# Reading an antibody interface on a NIL domain

The starting design is an antibody Fv set against a helix and neighbouring strands of a NIL domain-containing protein from unclassified Candidatus Omnitrophota. All structures and binding effects here are computed predictions, not measurements.

Target: MEKIMRLAIGLTFPGSLKDESVICYLCKKYNIDLIIIEASFSMSSGWAMLQVVGEEKEISRAFDYLISRGIKIQKMGEEPTQDK

Starting design: VH: DVQLQESGPSLVKPSQTLSLTCSVTGDSENLLHWSWIRKFPGNRLEYMGYVFGSTYTVYNPSLKSRISITRDTSKNQYYLDLNSVTTEDTATYYCANYGGEYWGQGTLVTVSA VL: DIVLTQSPATLSVTPGNSVSLSCRASQSVIESLHWYQQKSHESPRLLIKAADERESGIPSRFSGSGSGTDFTLSINSVETEDFGMYFCQQSDDYPLTFGGGTKLEIK

Structure prediction before any mutation:
């Protein structure tokens, strides 16, 4: 049984990469669910904040792809039910 | 500002298990994969494998079933176990994140009778 | 396994001059080729990711180029702090592999 993960992440796209085709590719290539929380893209740069849900294996493979393309991944706060 | 530090024995006898710990401190939001890399005498680097999430691992096939990488998220530590070592496993061992932005200082492990 | 062949093995240079280091892959890695520096008694340091993207904090005298099988790391106006080992690494296919390294030394 693969463990299901839920992550909030920030992506920073290098200036040579174009925007949204990478995000669409992730949905087509890997069995993961993506929710775009916020994003901004131009001809030369971009960033996105995503929520990602899927099995650890699928998310790991997707992130390996992103990292190989020079995309920076930052883990955002992911504890939505925080009462102290 | 993330810091990684390897710890464990510097001398291991042939046929024993080499066990190392990587301790992570600082902002770890950029550490999604937790990797081990080793550098042999003669400056050859080998990527050993990583753990992602709690249990998903990818290992270098050259290490076959000798390698185990695990983590303890509550202590911000992850571990390397390499079974049945020989003198050919003598190397400097590094922990690092998958993208290579952060590396430990490295620890030399000598395998000698 | 994808073999990365770095050349030359040793490169002697006078500070202030420029150099280029070569990395050749046994099969296409597209642009999934990364460059590291390692000085004596230090850990590897990421310089360039994805063939040509300079990592944050790396001086602009470092640049990368290439795609497919042939890649180059260029250092414009070498400084004394640049001497050490340089490794390329591919992430196109498992297992991840490193080149054998190029030693950059003072002439």
């Amino acid at each position: 049984m693969e463990k299901i993960m839920r992550l909030a992440i920030g992506l920073t796209f290098p200036g040579s990469l174009k925007d949204e085709s990478v995000i669409c590719y992730l949905c087509k290539k890997y069995n993961i669910d993506l929710i775009i929380i916020e994003a901004s893209f131009s001809m030369s740069s971009g960033w996105a904040m995503l929520q990602v849900v899927g099995e650890e294996k699928e998310i790991s493979r997707a992130f390996d792809y992103l990292i190989s393309r020079g995309i920076k991944i930052q883990k955002m706060g992911e504890e939505p039910t925080q009462d102290k | 500002d993330v810091q990684l530090q390897e710890s464990g024995p510097s001398l291991v006898k042939p046929s024993q298990t080499l066990s190392l710990t990587c301790s992570v401190t600082g902002d770890s939001e950029n550490l999604l994969h937790w990797s081990w890399i080793r550098k042999f005498p003669g400056n050859r680097l080998e990527y050993m494998g990583y753990v992602f999430g709690s249990t998903y691992t990818v290992y270098n096939p050259s290490l076959k079933s000798r390698i185990s990488i695990t983590r303890d998220t509550s202590k911000n530590q992850y571990y390397l176990d390499l079974n049945s070592v020989t003198t050919e496993d003598t190397a400097t061992y590094y922990c690092a994140n998958y993208g290579g932005e952060y590396w430990g200082q490295g620890t030399l492990v000598t395998v000698s009778a | 396994d994808i073999v990365l062949t770095q050349s030359p093995a040793t490169l002697s240079v006078t500070p202030g001059n420029s150099v280029s280091l070569s990395c050749r892959a046994s099969q296409s890695v597209i642009e999934s080729l990364h460059w590291y520096q390692q000085k004596s008694h230090e850990s590897p340091r990421l310089l360039i990711k994805a063939a040509d993207e300079r990592e944050s904090g790396i001086p602009s005298r470092f640049s990368g180029s290439g795609s497919g099988t042939d890649f180059t790391l260029s250092i414009n106006s070498v400084e004394t702090e640049d001497f050490g080992m340089y490794f390329c690494q591919q992430s196109d296919d498992y297992p991840l592999t490193f080149g054998g390294g190029t030693k950059l030394e003072i002439k």

Numbering runs sequentially along each chain, without an antibody scheme. Heavy-chain loops cover the target's helix from Glu56 to Ile67 and reach strand residues Met5 and Ile73 to Lys75. The light chain meets the helix's end, around Ser68. Each mutant is built on and compared with the reference, the best design so far.

## 1. Light-chain E31H/S32Q/E53W

Glu31 and Ser32 graze the target's Ser68, while Glu53 rests on its Pro14. Predicted affinity falls sharply, and no reliable pose emerges. Larger side chains may crowd this edge, but the edits cannot be separated.

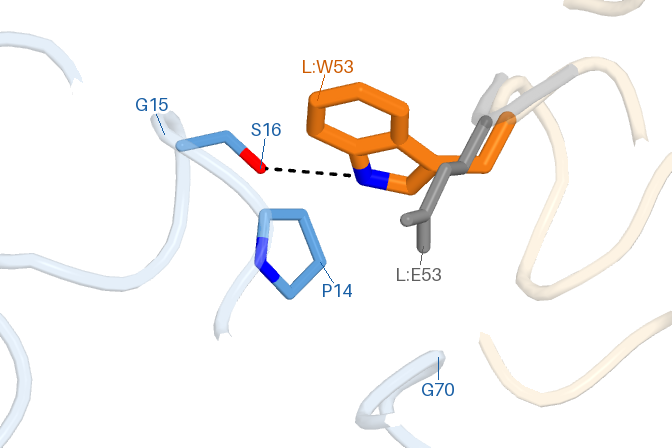
Light-chain E53W near target Pro14, Ser16 and Gly70, with the old side chain gray, the new one orange and target residues blue. Throughout, dashed lines are the polar contacts of just the one model drawn; a bond that most other predictions lack is treated as absent in the text.

## 2. Light-chain S91T

Ser91 hydrogen-bonds to the target's Ser68. Predicted affinity holds steady, and the reference stays. Threonine keeps the hydroxyl and the bonds, and its extra methyl seems tolerated.

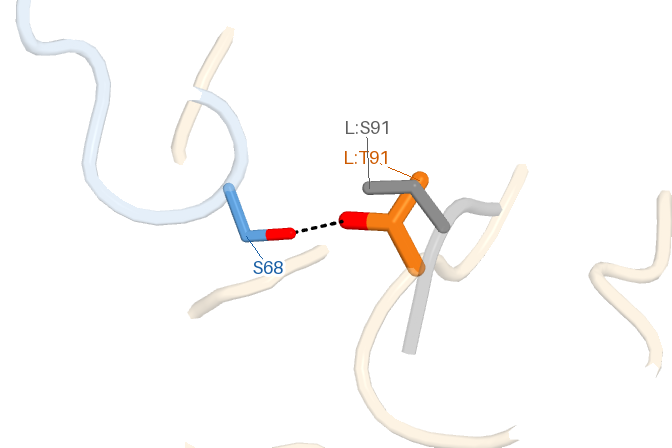
Light-chain S91T beside target Ser68.

## 3. Heavy-chain T55R with light-chain D52S/S91R

Thr55 hydrogen-bonds to the target's Glu56 and Ser91 to its Ser68, while Asp52 brushes its Ser16. The modelled interaction gets weaker. Both arginines only skim the target, and Ser52 has no lasting contact. Losing the short-range hydrogen bonds is a plausible cause.

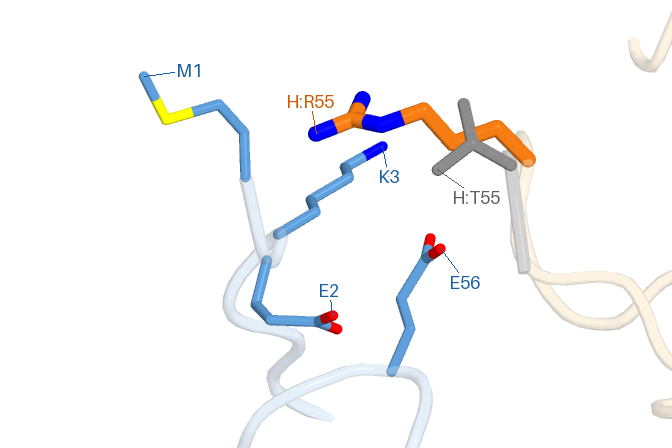
Heavy-chain T55R near target Met1, Lys3 and Glu56.

## 4. Heavy-chain G53L with light-chain D52Q/E53T

Gly53 lies loosely against the target's Met5 and Glu56. Asp52 grazes target Ser16, and Glu53 rests on Pro14. Predicted affinity rises, and all three edits enter the reference.

Leu53 now packs against Met5 and Glu56, while the light-chain replacements keep similar contacts. Leucine may fill space that glycine leaves empty, though removing two negative charges could also contribute. The gain comes despite heavy-chain His33 losing its hydrogen bond to target Ser60.

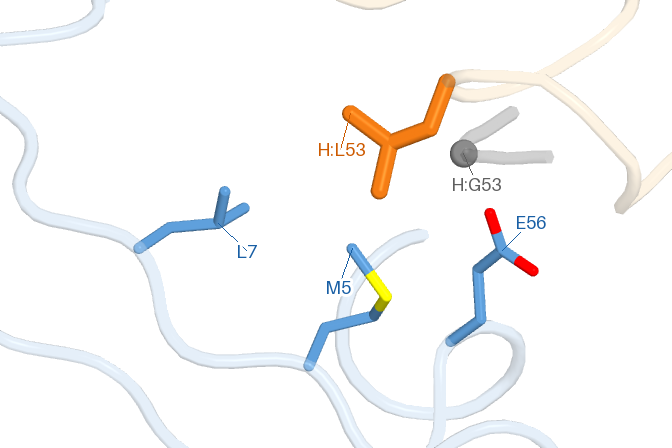
Heavy-chain G53L near target Met5, Leu7 and Glu56.

## 5. Heavy-chain Y50N with light-chain E31S/Y94H

Both tyrosines hydrogen-bond to the target's Asp64, and Tyr50 also to its Ser60. Glu31 just reaches target Ser68. The modelled interaction gets much weaker, with no dependable pose. The shorter replacements for tyrosine may fall short of Asp64.

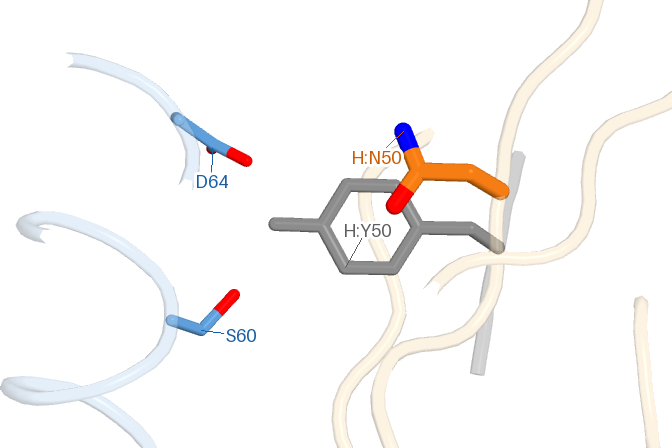
Heavy-chain Y50N beside target Ser60 and Asp64.

## 6. Heavy-chain H33M

His33 hydrogen-bonds to the target's Asp64. This edit alone makes predicted affinity fall steeply and leaves the pose uncertain. Methionine cannot donate that bond, so a polar ring seems to suit this spot.

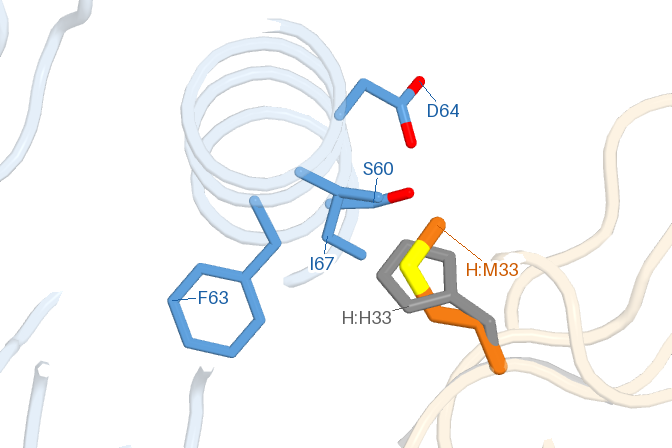
Heavy-chain H33M among target Ser60, Phe63, Asp64 and Ile67.

## 7. Heavy-chain H33M/L53G/T55S

His33 bonds to the target's Asp64, Leu53 packs against its Met5 and Glu56, and Thr55 bonds to Glu56. Predicted affinity falls far, without a settled pose. H33M does this by itself, so we learn little about its companions.

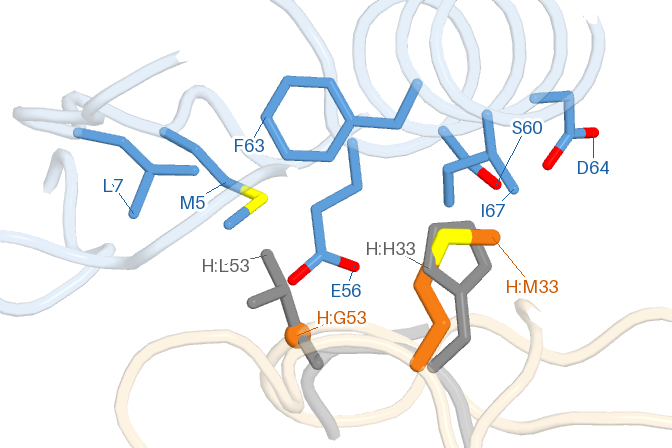
Heavy-chain H33M/L53G near target Met5, Glu56 and Asp64.

## 8. Heavy-chain F52L

Phe52 lies against the target's Glu56, Ile59, Ser60 and Phe63. The modelled interaction gets far weaker, and no trustworthy pose remains. Leucine is also hydrophobic, so the ring's size and flat shape probably matter.

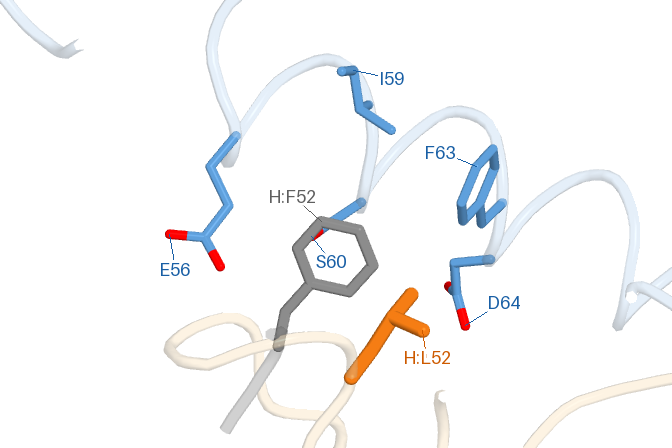
Heavy-chain F52L near target Glu56, Ile59, Ser60 and Phe63.

## 9. Light-chain Y94S

Tyr94 hydrogen-bonds to the target's Asp64. Predicted affinity falls. Ser94 makes no lasting contact: it keeps a hydroxyl but apparently lacks the reach to use it.

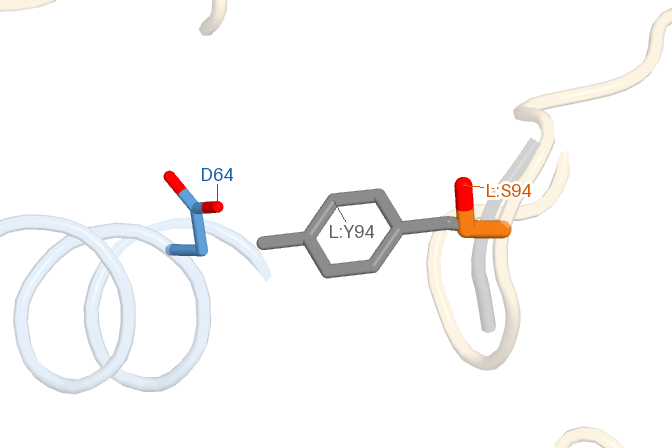
Light-chain Y94S with target Asp64.

## 10. Heavy-chain F52N/L53R with light-chain A50K

Phe52 covers the target's helix, Leu53 meets its Met5 and Glu56, and Ala50 touches its Arg69. Predicted affinity falls heavily, and the pose is unresolved. Losing the ring could suffice, though lysine beside Arg69 may add repulsion.

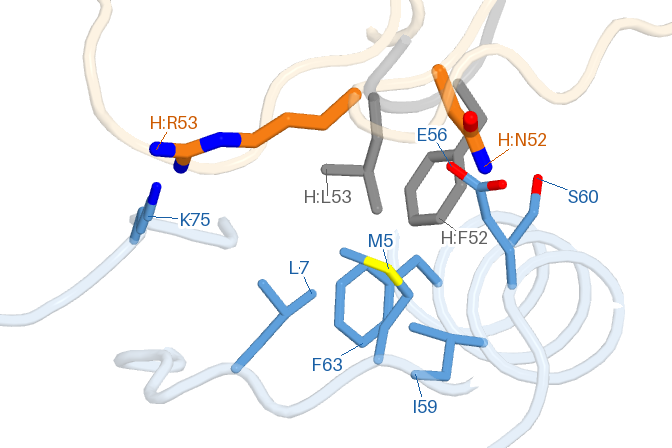
Heavy-chain F52N/L53R laid onto the earlier design's pose, near target Met5, Glu56 and Phe63.

## 11. Heavy-chain F52Y/S54A with light-chain Y94I

Phe52 sits on the helix, Ser54 skims the target's Lys3 and Glu56, and Tyr94 bonds to its Asp64. The modelled interaction gets much weaker, with no convincing pose. Isoleucine cannot make Tyr94's side-chain bond, and the hydroxyl added at 52 may fit poorly, but neither is tested alone.

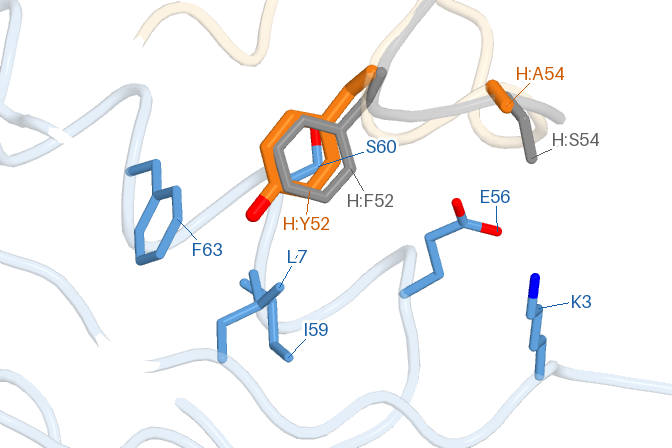
Heavy-chain F52Y/S54A laid onto the earlier design's pose, near target Lys3, Glu56 and Phe63.

## 12. Heavy-chain N30L/Y50E/Y98N

Asn30 touches the target's Gln74, Tyr50 bonds to its Ser60 and Asp64, and Tyr98 packs against Asp64 and Ile67. Predicted affinity falls sharply, leaving no clear pose. Two rings disappear and a negative charge arrives near Asp64; either change could be costly.

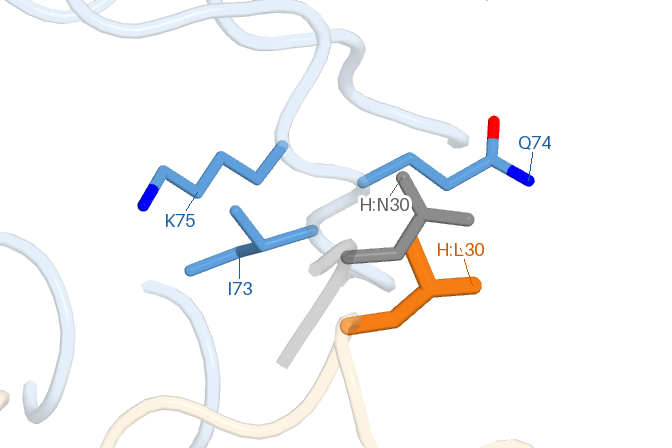
Heavy-chain N30L near target Ile73, Gln74 and Lys75.

## 13. Heavy-chain Y50I/Y56W with light-chain T53N

Tyr50 bonds to the target's Ser60 and Asp64, Tyr56 lies along its Glu56, Lys57 and Ser60, and Thr53 touches its Pro14. The modelled interaction gets far weaker and the pose unreliable. Every mutant lacking Tyr50 fares badly, which suggests it matters, although each carries other edits.

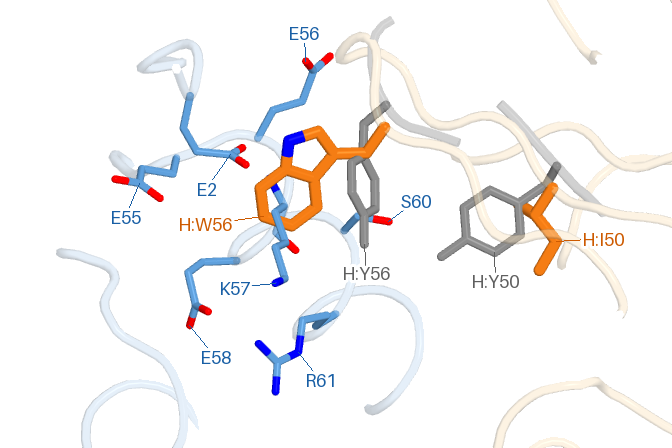
Heavy-chain Y50I/Y56W laid onto the earlier design's pose, near target Glu56, Lys57 and Ser60.

## 14. Heavy-chain G99A

Gly99 grazes the target's Ile67. Predicted affinity rises, and G99A joins the reference.

Ala99 still touches Ile67 only lightly. Elsewhere, heavy-chain Glu101 gains a salt bridge with target Lys72, and heavy-chain Asn30 a backbone hydrogen bond with target Lys75. Alanine restricts the backbone more than glycine does, so it may steady the loop in a useful shape.

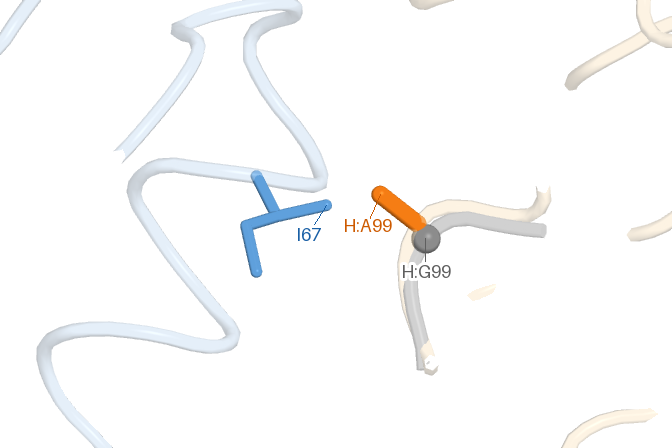
Heavy-chain G99A beside target Ile67.

## 15. Heavy-chain E29D/V58E with light-chain S91R

Glu29 brushes the target's Lys75, Val58 has no lasting contact, and Ser91 bonds to target Ser68. Predicted affinity is essentially unchanged, so the reference stands.

Glu58 forms a salt bridge with target Arg61, Arg91 packs against Ser68, and heavy-chain His33 bonds to target Ser60 again. Losing Ser91's bonds and heavy-chain Asn30's strand contacts may cancel these gains.

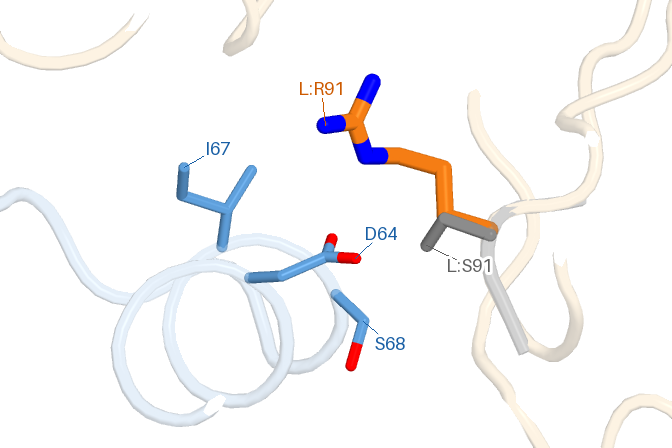
Light-chain S91R near target Asp64, Ile67 and Ser68.

## 16. Heavy-chain L31I

Leu31 makes no steady contact with the target. The modelled interaction stays about as strong, and the edit is not kept. Ile31 also stays clear, which probably explains the indifference.

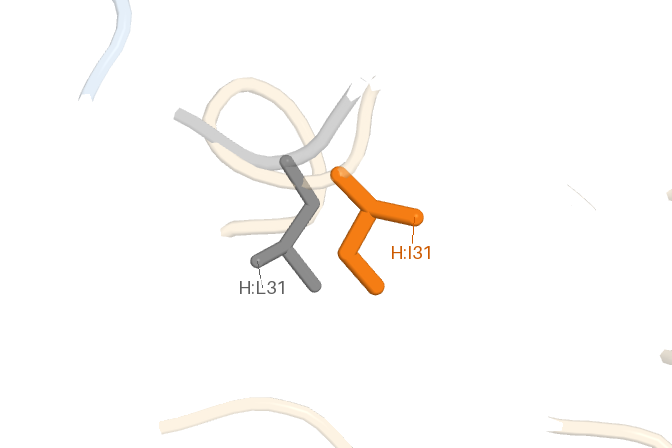
Heavy-chain L31I, with no target residue close enough to draw.

## 17. Heavy-chain V58E with light-chain S91R/L96P

Val58 and Leu96 have no lasting target contact, while Ser91 bonds to the target's Ser68. The modelled interaction gets stronger, and all three edits pass into the reference.

Glu58 pairs with target Arg61, and Arg91 packs against both Ile67 and Ser68. Pro96 stays off the target but may shape the loop carrying Arg91. Compared with mutant 15, this design both adds proline and keeps heavy-chain Glu29, so proline cannot take sole credit.

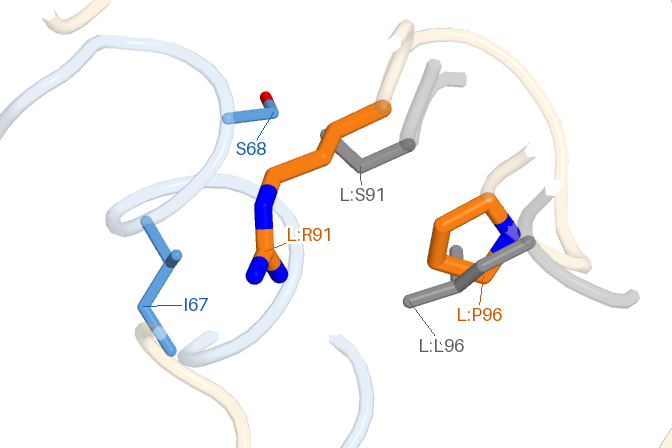
Light-chain S91R/L96P near target Ile67 and Ser68.

## 18. Heavy-chain Y98L

Tyr98 hydrogen-bonds to the target's Asp64 and packs against Asp64 and Ile67. Predicted affinity falls. Leu98 keeps the packing but loses the bond, and a new salt bridge from light-chain Arg91 to Asp64 does not make up the difference. Tyrosine's combination of ring and hydroxyl seems preferable.

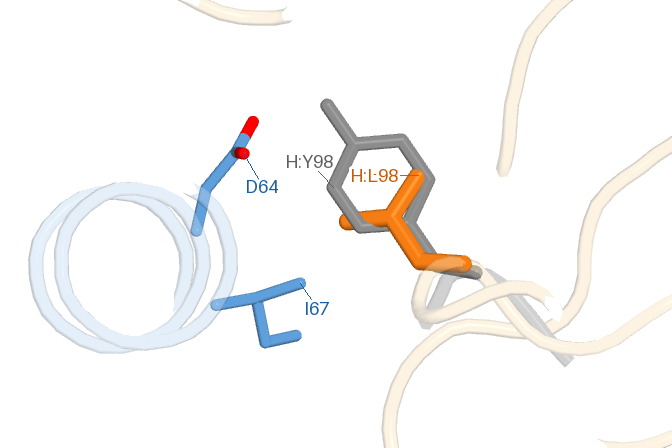
Heavy-chain Y98L beside target Asp64 and Ile67.

## The resulting design

Mutant 17 is the best overall, with a confidently modelled interface and predicted affinity far above the start. It carries heavy-chain G53L/V58E/G99A and light-chain D52Q/E53T/S91R/L96P.

Final design: VH: DVQLQESGPSLVKPSQTLSLTCSVTGDSENLLHWSWIRKFPGNRLEYMGYVFLSTYTEYNPSLKSRISITRDTSKNQYYLDLNSVTTEDTATYYCANYAGEYWGQGTLVTVSA VL: DIVLTQSPATLSVTPGNSVSLSCRASQSVIESLHWYQQKSHESPRLLIKAAQTRESGIPSRFSGSGSGTDFTLSINSVETEDFGMYFCQQRDDYPPTFGGGTKLEIK

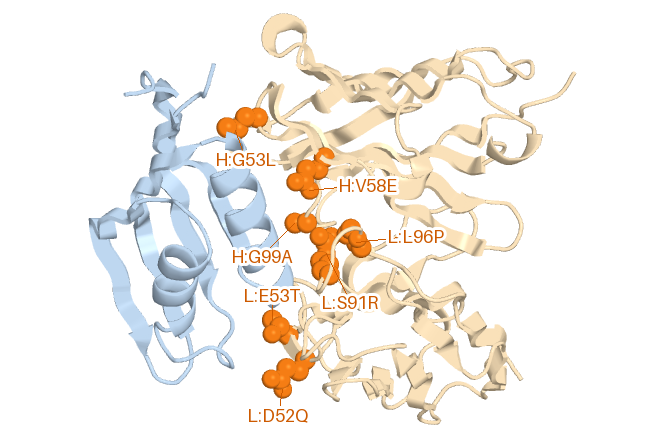
The whole final complex, with the target pale blue, the binder pale orange and side chains that differ from the start as orange spheres.

## What the target wants

The predictions favor rings and hydrogen-bond donors along the target's helix. Single edits support heavy-chain Phe52 over target Ile59 and Phe63, and heavy-chain His33 and Tyr98 around target Ser60 and Asp64. They also support light-chain Tyr94, although its Asp64 bond is absent from the final model, and heavy-chain Ala99 near target Ile67.

With evidence only from combined edits, the predictions favor heavy-chain Tyr50 and Thr55 bonding to target Ser60 and Glu56, hydrophobic Leu53 by the target's Met5 and Leu7, and acidic Glu58 opposite its Arg61. Near target Ser68, light-chain position 91 accepts serine, threonine or, in some combinations, arginine.

The models argue against swapping the central rings for aliphatic or short side chains, and against removing hydrogen-bond donors around Asp64, even when the packing survives.